Single-residue variants of a nanobody against a BrnT family toxin

The target was a BrnT family toxin from Pseudomonadota: MNLDWDEEKRRATLAHRELDFADCAEVFADVTFEFPDKRKDYGEARTVCIGFLKNRMVAVVYMQRGDTRRIISMRKCNEREIKIYRERLAG

The starting nanobody, numbered sequentially along its chain, was: QWQLVESGGGLVQAGGSLRLSCTASGFTISRYVVGWYRQTAGNEREWVAFITPGGNTGYADSVKGRFTISRDNAKNTVYLQMNSLKPEDTAVYYCATTDADPGRDYSWGQGTPVTVSS

Backbone model:
Amino acid sequence: MNLDWDEEKRRATLAHRELDFADCAEVFADVTFEFPDKRKDYGEARTVCIGFLKNRMVAVVYMQRGDTRRIISMRKCNEREIKIYRERLAG
Amino acid sequence: QWQLVESGGGLVQAGGSLRLSCTASGFTISRYVVGWYRQTAGNEREWVAFITPGGNTGYADSVKGRFTISRDNAKNTVYLQMNSLKPEDTAVYYCATTDADPGRDYSWGQGTPVTVSS
């Protein structure tokens, strides 16, 4: 599986959120919970992936393009989201 | 068939330490997210910590910096190292994991009681 992204957005996300799109392979390699992004843009479906990076629950939005995932955004889950998604991931 | 058994609780003075164990039988614990929970009488069960198959961990704000969750795959066991214990940590502690089969939740075990005296 290959990853790509907008490099300027990667740098901004790293600088402002301390999250690097380049680390998304680590997110995808552990437990995840995925669902469609309900805010649909015309032409391409987006997937929200809830997972973990360096002991932090994160939400990654990506588009699947063949064997490549284009990373659109990555952010930390807030406390409310951690409570909700923890139950889904833990059972 | 699938069981999680908690152990290691006891009576300890404030500031002390305990290590709890959560041992699995009938399945491989490292394939699942494992959580520690605690409950006092008359209250709902409170999440304390989790560990994922990939080794990611998380903690409730009330225990960050004092508790550490870990796993020993050879012993099929998850641990909760509890340091700098406070009277507020007094509870029955339970472990639980995601059910891989049709049920979404495990039945809770008996738990292991922890009493922290002031």
């Amino acid at each position: 599986m290959n990853l790509d992204w907008d490099e300027e957005k990667r740098r901004a996300t790293l600088a402002h959120r301390e999250l690097d799109f380049a680390d998304c392979a680590e997110v995808f390699a552990d437990v995840t919970f995925e669902f469609p992004d309900k805010r649909k843009d015309y032409g391409e479906a987006r997937t929200v992936c809830i997972g973990f990076l360096k002991n932090r629950m994160v939400a990654v939005v990506y588009m699947q393009r063949g064997d490549t995932r284009r990373i659109i955004s990555m952010r930390k889950c807030n406390e409310r989201e951690i409570k909700i998604y923890r139950e889904r991931l833990a059972g | 068939q699938w069981q999680l058994v908690e152990s290691g609780g006891g009576l300890v003075q404030a500031g002390g330490s305990l290590r709890l164990s959560c041992t699995a039988s009938g399945f491989t614990i490292s394939r699942y997210v494992v959580g520690w929970y605690r409950q006092t009488a008359g209250n709902e069960r409170e999440w304390v910590a989790f560990i994922t198959p990939g080794g990611n961990t998380g903690y409730a704000d009330s225990v960050k910096g004092r508790f550490t969750i870990s796993r020993d795959n050879a012993k099929n066991t998850v641990y909760l190292q509890m340091n700098s214990l406070k009277p507020e940590d007094t509870a029955v502690y339970y472990c639980a994991t995601t059910d891989a089969d049709p049920g979404r939740d495990y039945s809770w075990g008996q738990g292991t009681p922890v009493t922290v005296s002031s």

All structures and changes in binding were predicted computationally, and none was confirmed by measurement.

(1) The binder with P102->T in CDR3 was predicted to underperform the starting design. P102 had made no stable contact, and the variant could not be placed reliably on the target. Contacts did not explain the loss, although proline's rigidity may have helped shape the loop.

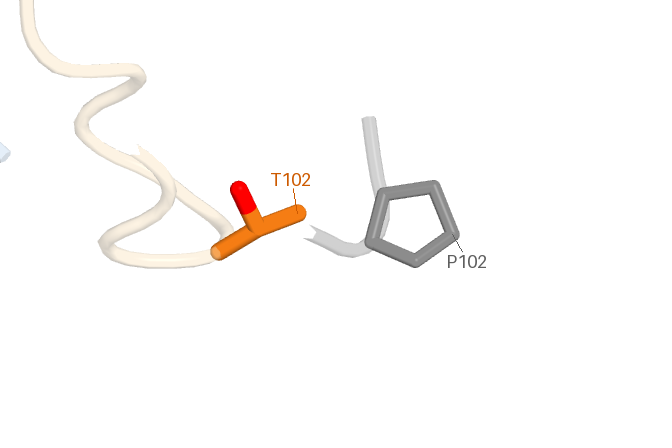
P102->T overlaid on the earlier pose, with the old side chain gray and the new one orange; target residues, blue in the close-ups, are here too distant to be drawn. Each close-up shows one of several predicted models, with close polar atoms joined by dashes; the text counts only contacts that most of the models share.

(2) Once R104->W was introduced into CDR3, the design became a weaker binder than the start in the model. R104 had only grazed target G91, and the variant had no well-defined binding mode. So marginal a contact offered little explanation.

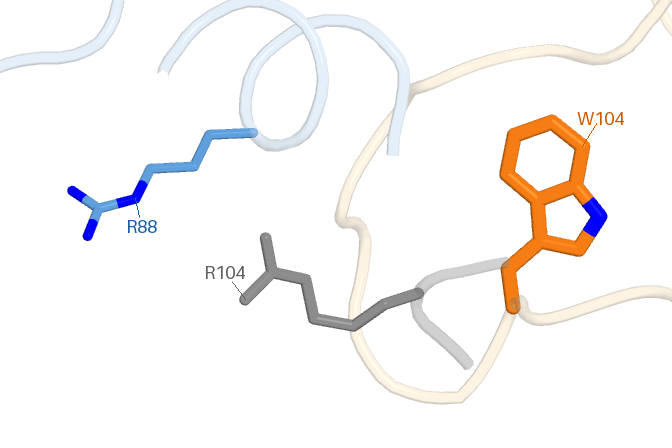
R104->W overlaid on the earlier pose, with target R88.

(3) Modeling suggested that, upon F50->Q in CDR2, the starting design lost affinity. Binder F50 had rested against target F52 and R86, whereas the variant could not be positioned with confidence. A flexible, polar amide was probably a poor substitute for a flat hydrophobic ring there.

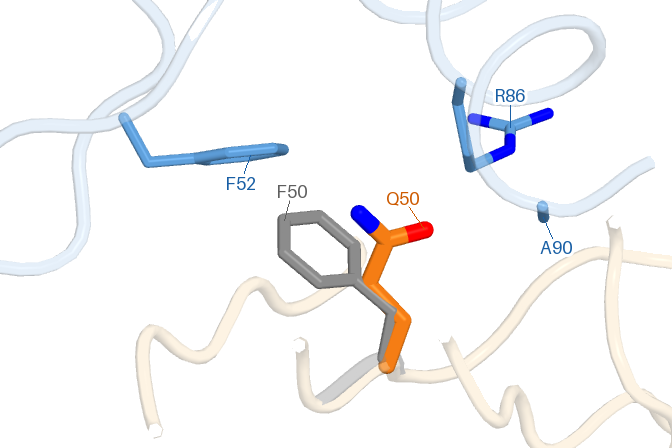
F50->Q overlaid on the earlier pose, with target F52, R86 and A90.

(4) The starting design was altered by R104->Y, and its predicted grip loosened. No dependable complex emerged. Tyrosine, like tryptophan, replaced a flexible, charged side chain with a ring, and its hydroxyl apparently did not compensate.

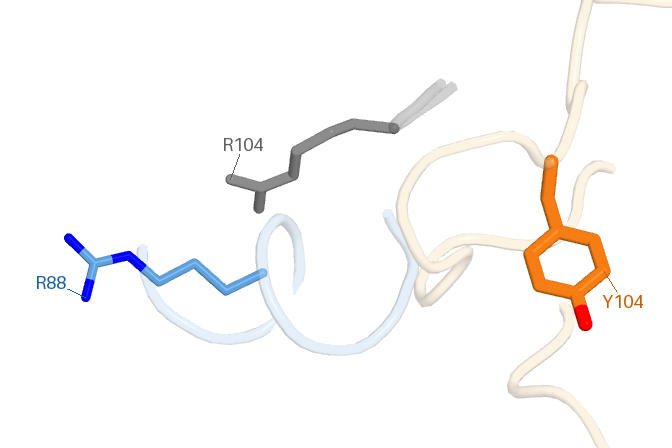
R104->Y overlaid on the earlier pose, with target R88.

(5) With T52->H in CDR2, the design was expected to bind worse than the start. Binder T52 had hydrogen-bonded to target D30 while nestling against target V31 and F52. The variant's placement was uncertain, but an imidazole ring may have been too large for a site that suited a hydroxyl and a methyl group.

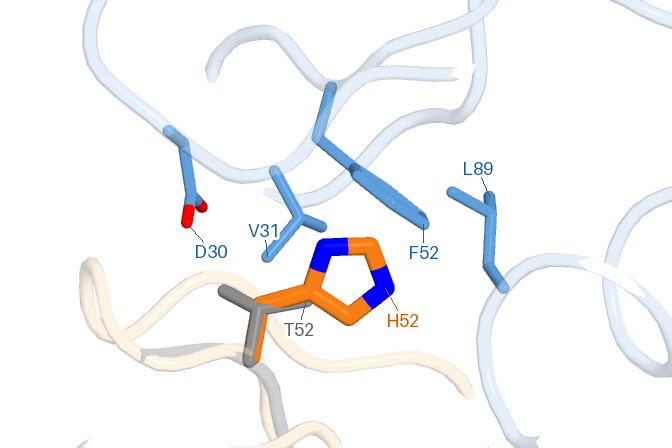
T52->H overlaid on the earlier pose, with target D30, V31, F52 and L89.

(6) The binder with R104->L fell short of the start in predicted affinity. Its orientation on the target was unresolved. Aliphatic and aromatic replacements had now both fared worse, suggesting that arginine's charge or polarity mattered.

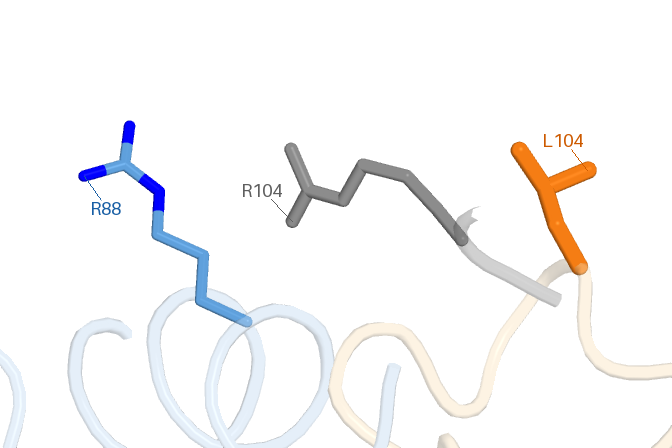
R104->L overlaid on the earlier pose, with target R88.

(7) Once P53->Y was introduced into CDR2, predicted binding became weaker than that of the start. P53 had lain against target V31, and the variant gave no trustworthy arrangement. The swap may have disturbed that packing or relaxed the CDR2 turn.

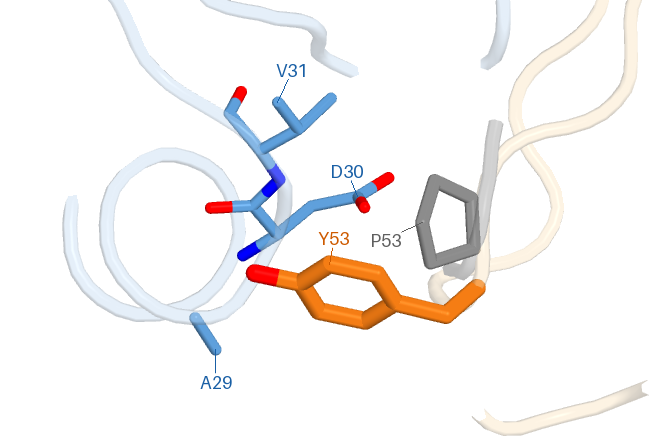
P53->Y, with target A29, D30 and V31.

(8) Modeling suggested that, upon D105->W in CDR3, the binder gained affinity over the start. Neither residue touched the target consistently, so the effect appeared indirect. Binder W47 gained packing against target A90, as did binder F50 against target L89. Meanwhile, binder P53 lost its packing against target V31, and binder T98 lost both its hydrogen bond to the target L89 backbone and its contact with A90. Exchanging a carboxylate for a large ring may have reseated the target's C-terminal end against the binder's aromatic residues. This became the best design so far, and W105 was carried forward.

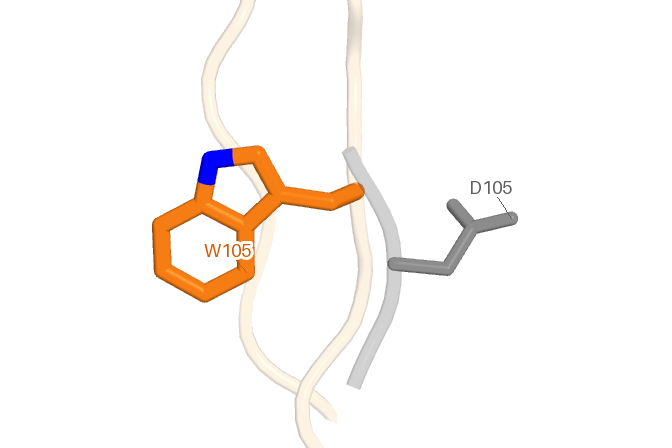
D105->W, with the old binder overlaid on the new pose and no target residue near enough to draw.

(9) The W105 design was altered by V34->F in CDR1, which loosened its computed grip. V34 had no lasting contact with the target, and the variant could not be placed reliably. Contacts gave no explanation, though the larger ring may have crowded the nanobody's own fold.

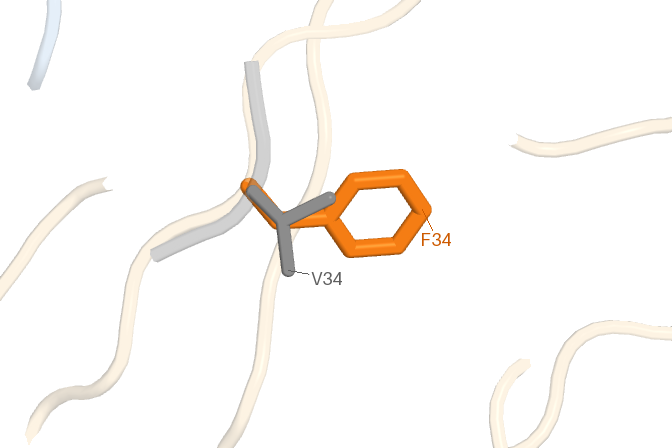
V34->F, with no target residue near enough to draw.

(10) With G54->I in CDR2, the binder was expected to bind far worse than the best design so far. The G54 backbone had hydrogen-bonded to target D30, and no convincing complex was obtained with isoleucine. A β-branched residue may have resisted the backbone shape that this bond required.

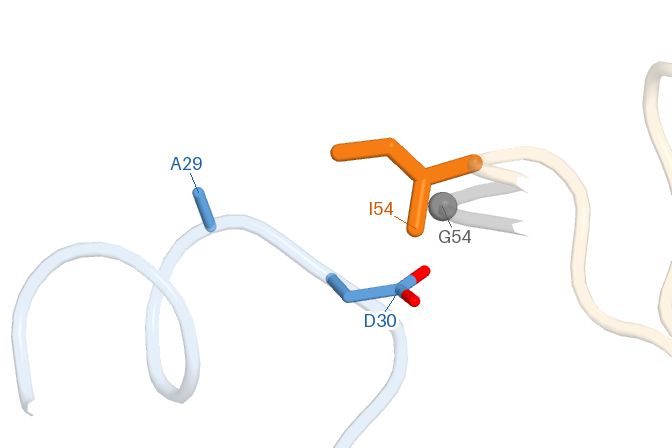
G54->I, with target A29 and D30.

(11) The binder with G54->Y roughly matched the best design so far in predicted affinity. Y54 kept the backbone bond to target D30 and added packing against target A29 and D30, without net benefit. Bulk alone was therefore unlikely to explain the isoleucine result. Glycine was retained.

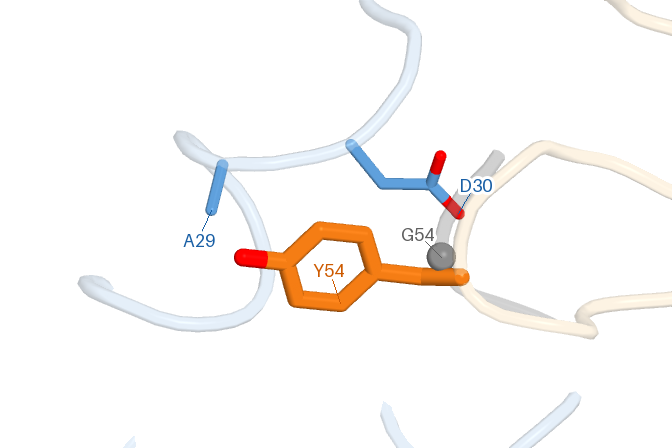
G54->Y, with target A29 and D30.

(12) Once T52->N was introduced, the modeled binder became far weaker than the best design so far. Threonine had bonded to target D30 and touched target V31 and F52, while asparagine's contacts could not be established. Both asparagine and histidine can donate hydrogen bonds, so the site probably depended on threonine's particular reach and shape.

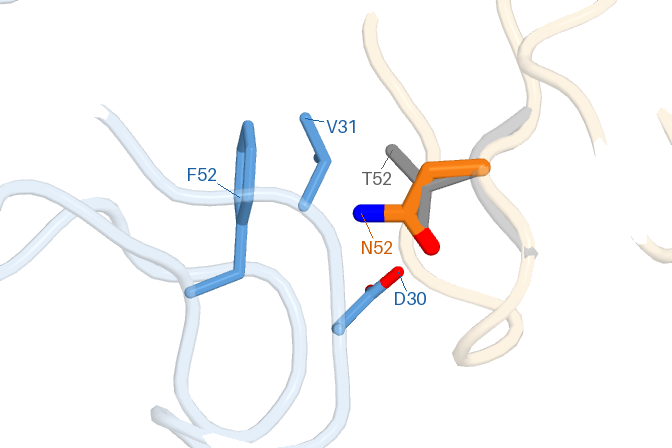
T52->N overlaid on the earlier pose, with target D30, V31 and F52.

(13) Modeling suggested that, upon R104->G, the best design so far lost a great deal of affinity. R104 had no persistent target contact in this background, and the variant's binding mode was undefined. Contacts again left the result unexplained, but glycine may have made CDR3 too flexible in addition to removing the charge.

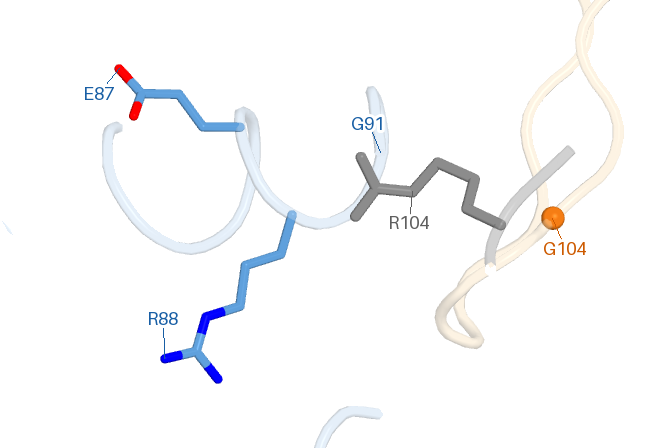
R104->G, with target E87, R88 and G91.

(14) The best design so far was altered by Y106->S in CDR3, and its predicted hold weakened. Neither residue engaged the target steadily, so the cause was not evident at the interface. The ring may have supported the loop from within the binder.

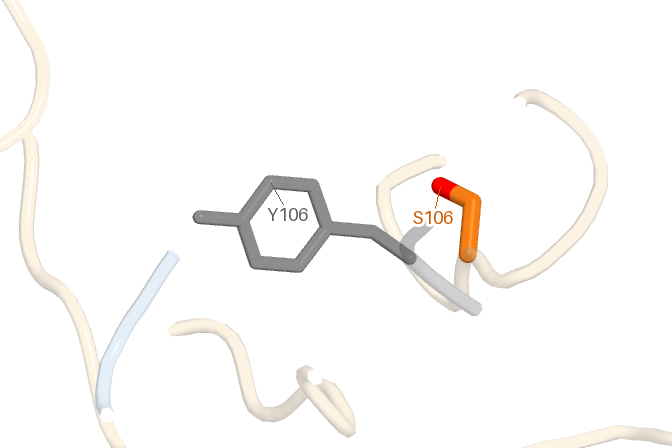
Y106->S, with the old binder overlaid on the new pose and no target residue near enough to draw.

(15) With T57->M in CDR2, the binder was expected to bind worse than the best design so far. The backbone hydrogen bond to target N55 survived, but the binder shifted. Its W47 lost contact with target A90, its F50 lost contact with target R86, and its D61 approached the similarly charged target E79. Reduced packing and charge repulsion plausibly accounted for the decline.

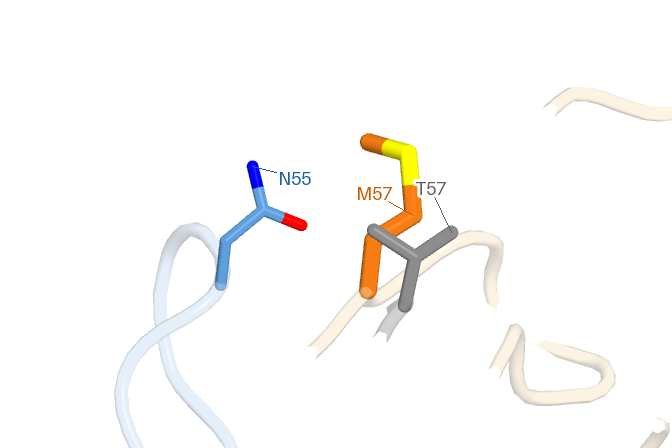
T57->M, with target N55.

(16) The binder with V33->I in CDR1 was predicted to outbind the best design so far. V33 had leaned on target L89, whereas I33 met target V31. The backbone of binder Y59 gained a hydrogen bond to target R86, and binder T52 lost its packing against target F52. The slightly longer hydrophobic side chain may have fitted this nonpolar patch better. I33 was carried forward with W105.

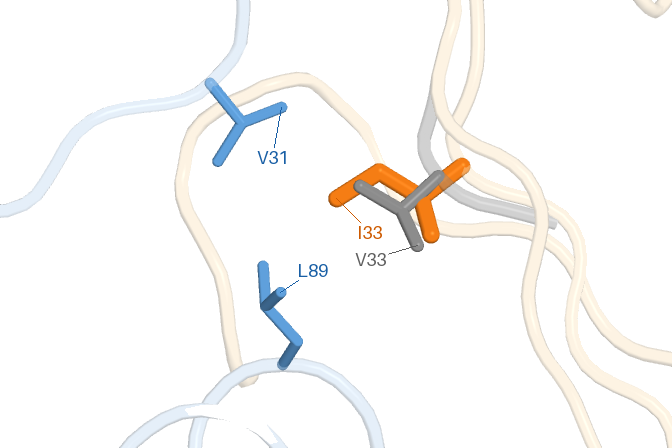
V33->I, with target V31 and L89.

(17) Once P53->Y was introduced into the I33/W105 design, predicted binding became neither appreciably tighter nor weaker. Proline now only brushed target D30 and V31, while tyrosine packed against both. The same swap had been unfavorable in design 7, perhaps because proline then had a firmer contact to lose. Proline was retained.

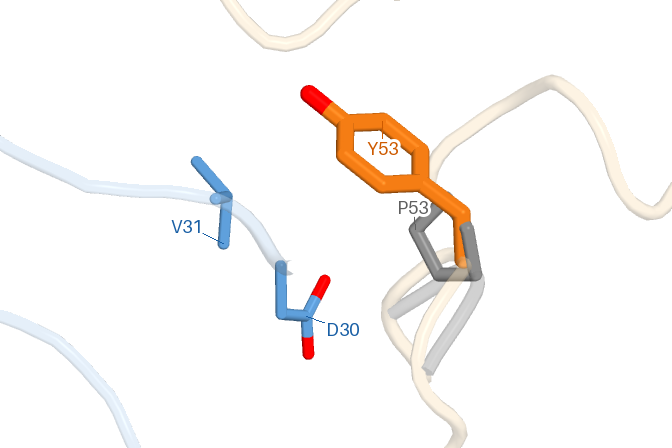
P53->Y, with target D30 and V31.

(18) Modeling suggested that, upon N56->H in CDR2, affinity fell far below that of the best design so far. N56 had hydrogen-bonded to target D30 and the target N55 backbone while resting on target F52. The variant had no reliable placement, possibly because the larger ring could not satisfy both polar partners.

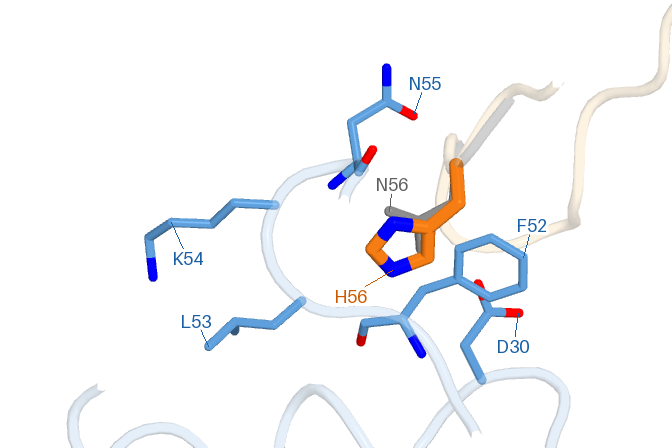
N56->H overlaid on the earlier pose, with target D30, F52, L53, K54 and N55.

(19) The best design so far was altered by T98->R in CDR3, and its predicted grip tightened greatly. T98 no longer had a stable target contact, whereas R98 hydrogen-bonded to the backbone of target R88 and L89. Arginine's length and positive charge probably suited the exposed carbonyls at the end of this helix. The swap was kept.

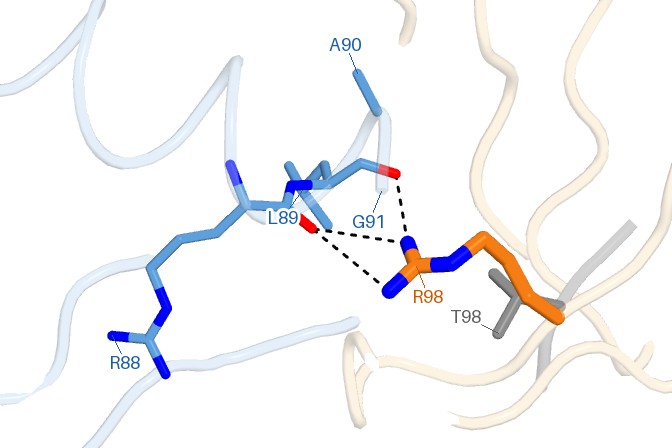
T98->R, with target R88, L89, A90 and G91.

The best design overall combined V33->I, T98->R and D105->W and was predicted to bind far better than the start: QWQLVESGGGLVQAGGSLRLSCTASGFTISRYIVGWYRQTAGNEREWVAFITPGGNTGYADSVKGRFTISRDNAKNTVYLQMNSLKPEDTAVYYCATRDADPGRWYSWGQGTPVTVSS

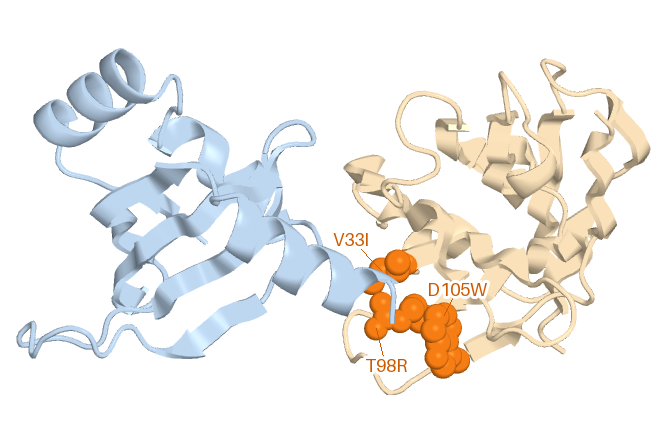
The whole final complex, with the target pale blue, the binder pale orange and binder side chains I33, R98 and W105 as orange spheres.

The predictions favored a binder that engaged both the target's D30 and N55 loops and its C-terminal helix. The loops called for compact polar side chains, with binder T52 and N56 bonding to target D30 and binder T57 to target N55, supported by a backbone bond from binder G54 to D30. Hydrophobic packing came from binder I33 on target V31, binder F50 on target F52, R86 and L89, and binder W47 on target R86 and A90. The helix end favored a long, cationic donor at binder position 98. Tryptophan was preferred to aspartate at binder position 105 and lay against target G91 in the final model. That model also showed binder Y37 bonding to the target A90 backbone and a salt bridge from binder D61 to target R86, although Y37 and D61, like W47, were never varied.

Within the binder, the predictions argued against replacing F50, T52, N56 or T57, and against isoleucine at position 54. Tyrosine brought no gain at position 53 or 54. They also favored keeping V34, P102, R104 and Y106, even though these residues made little or no contact with the target.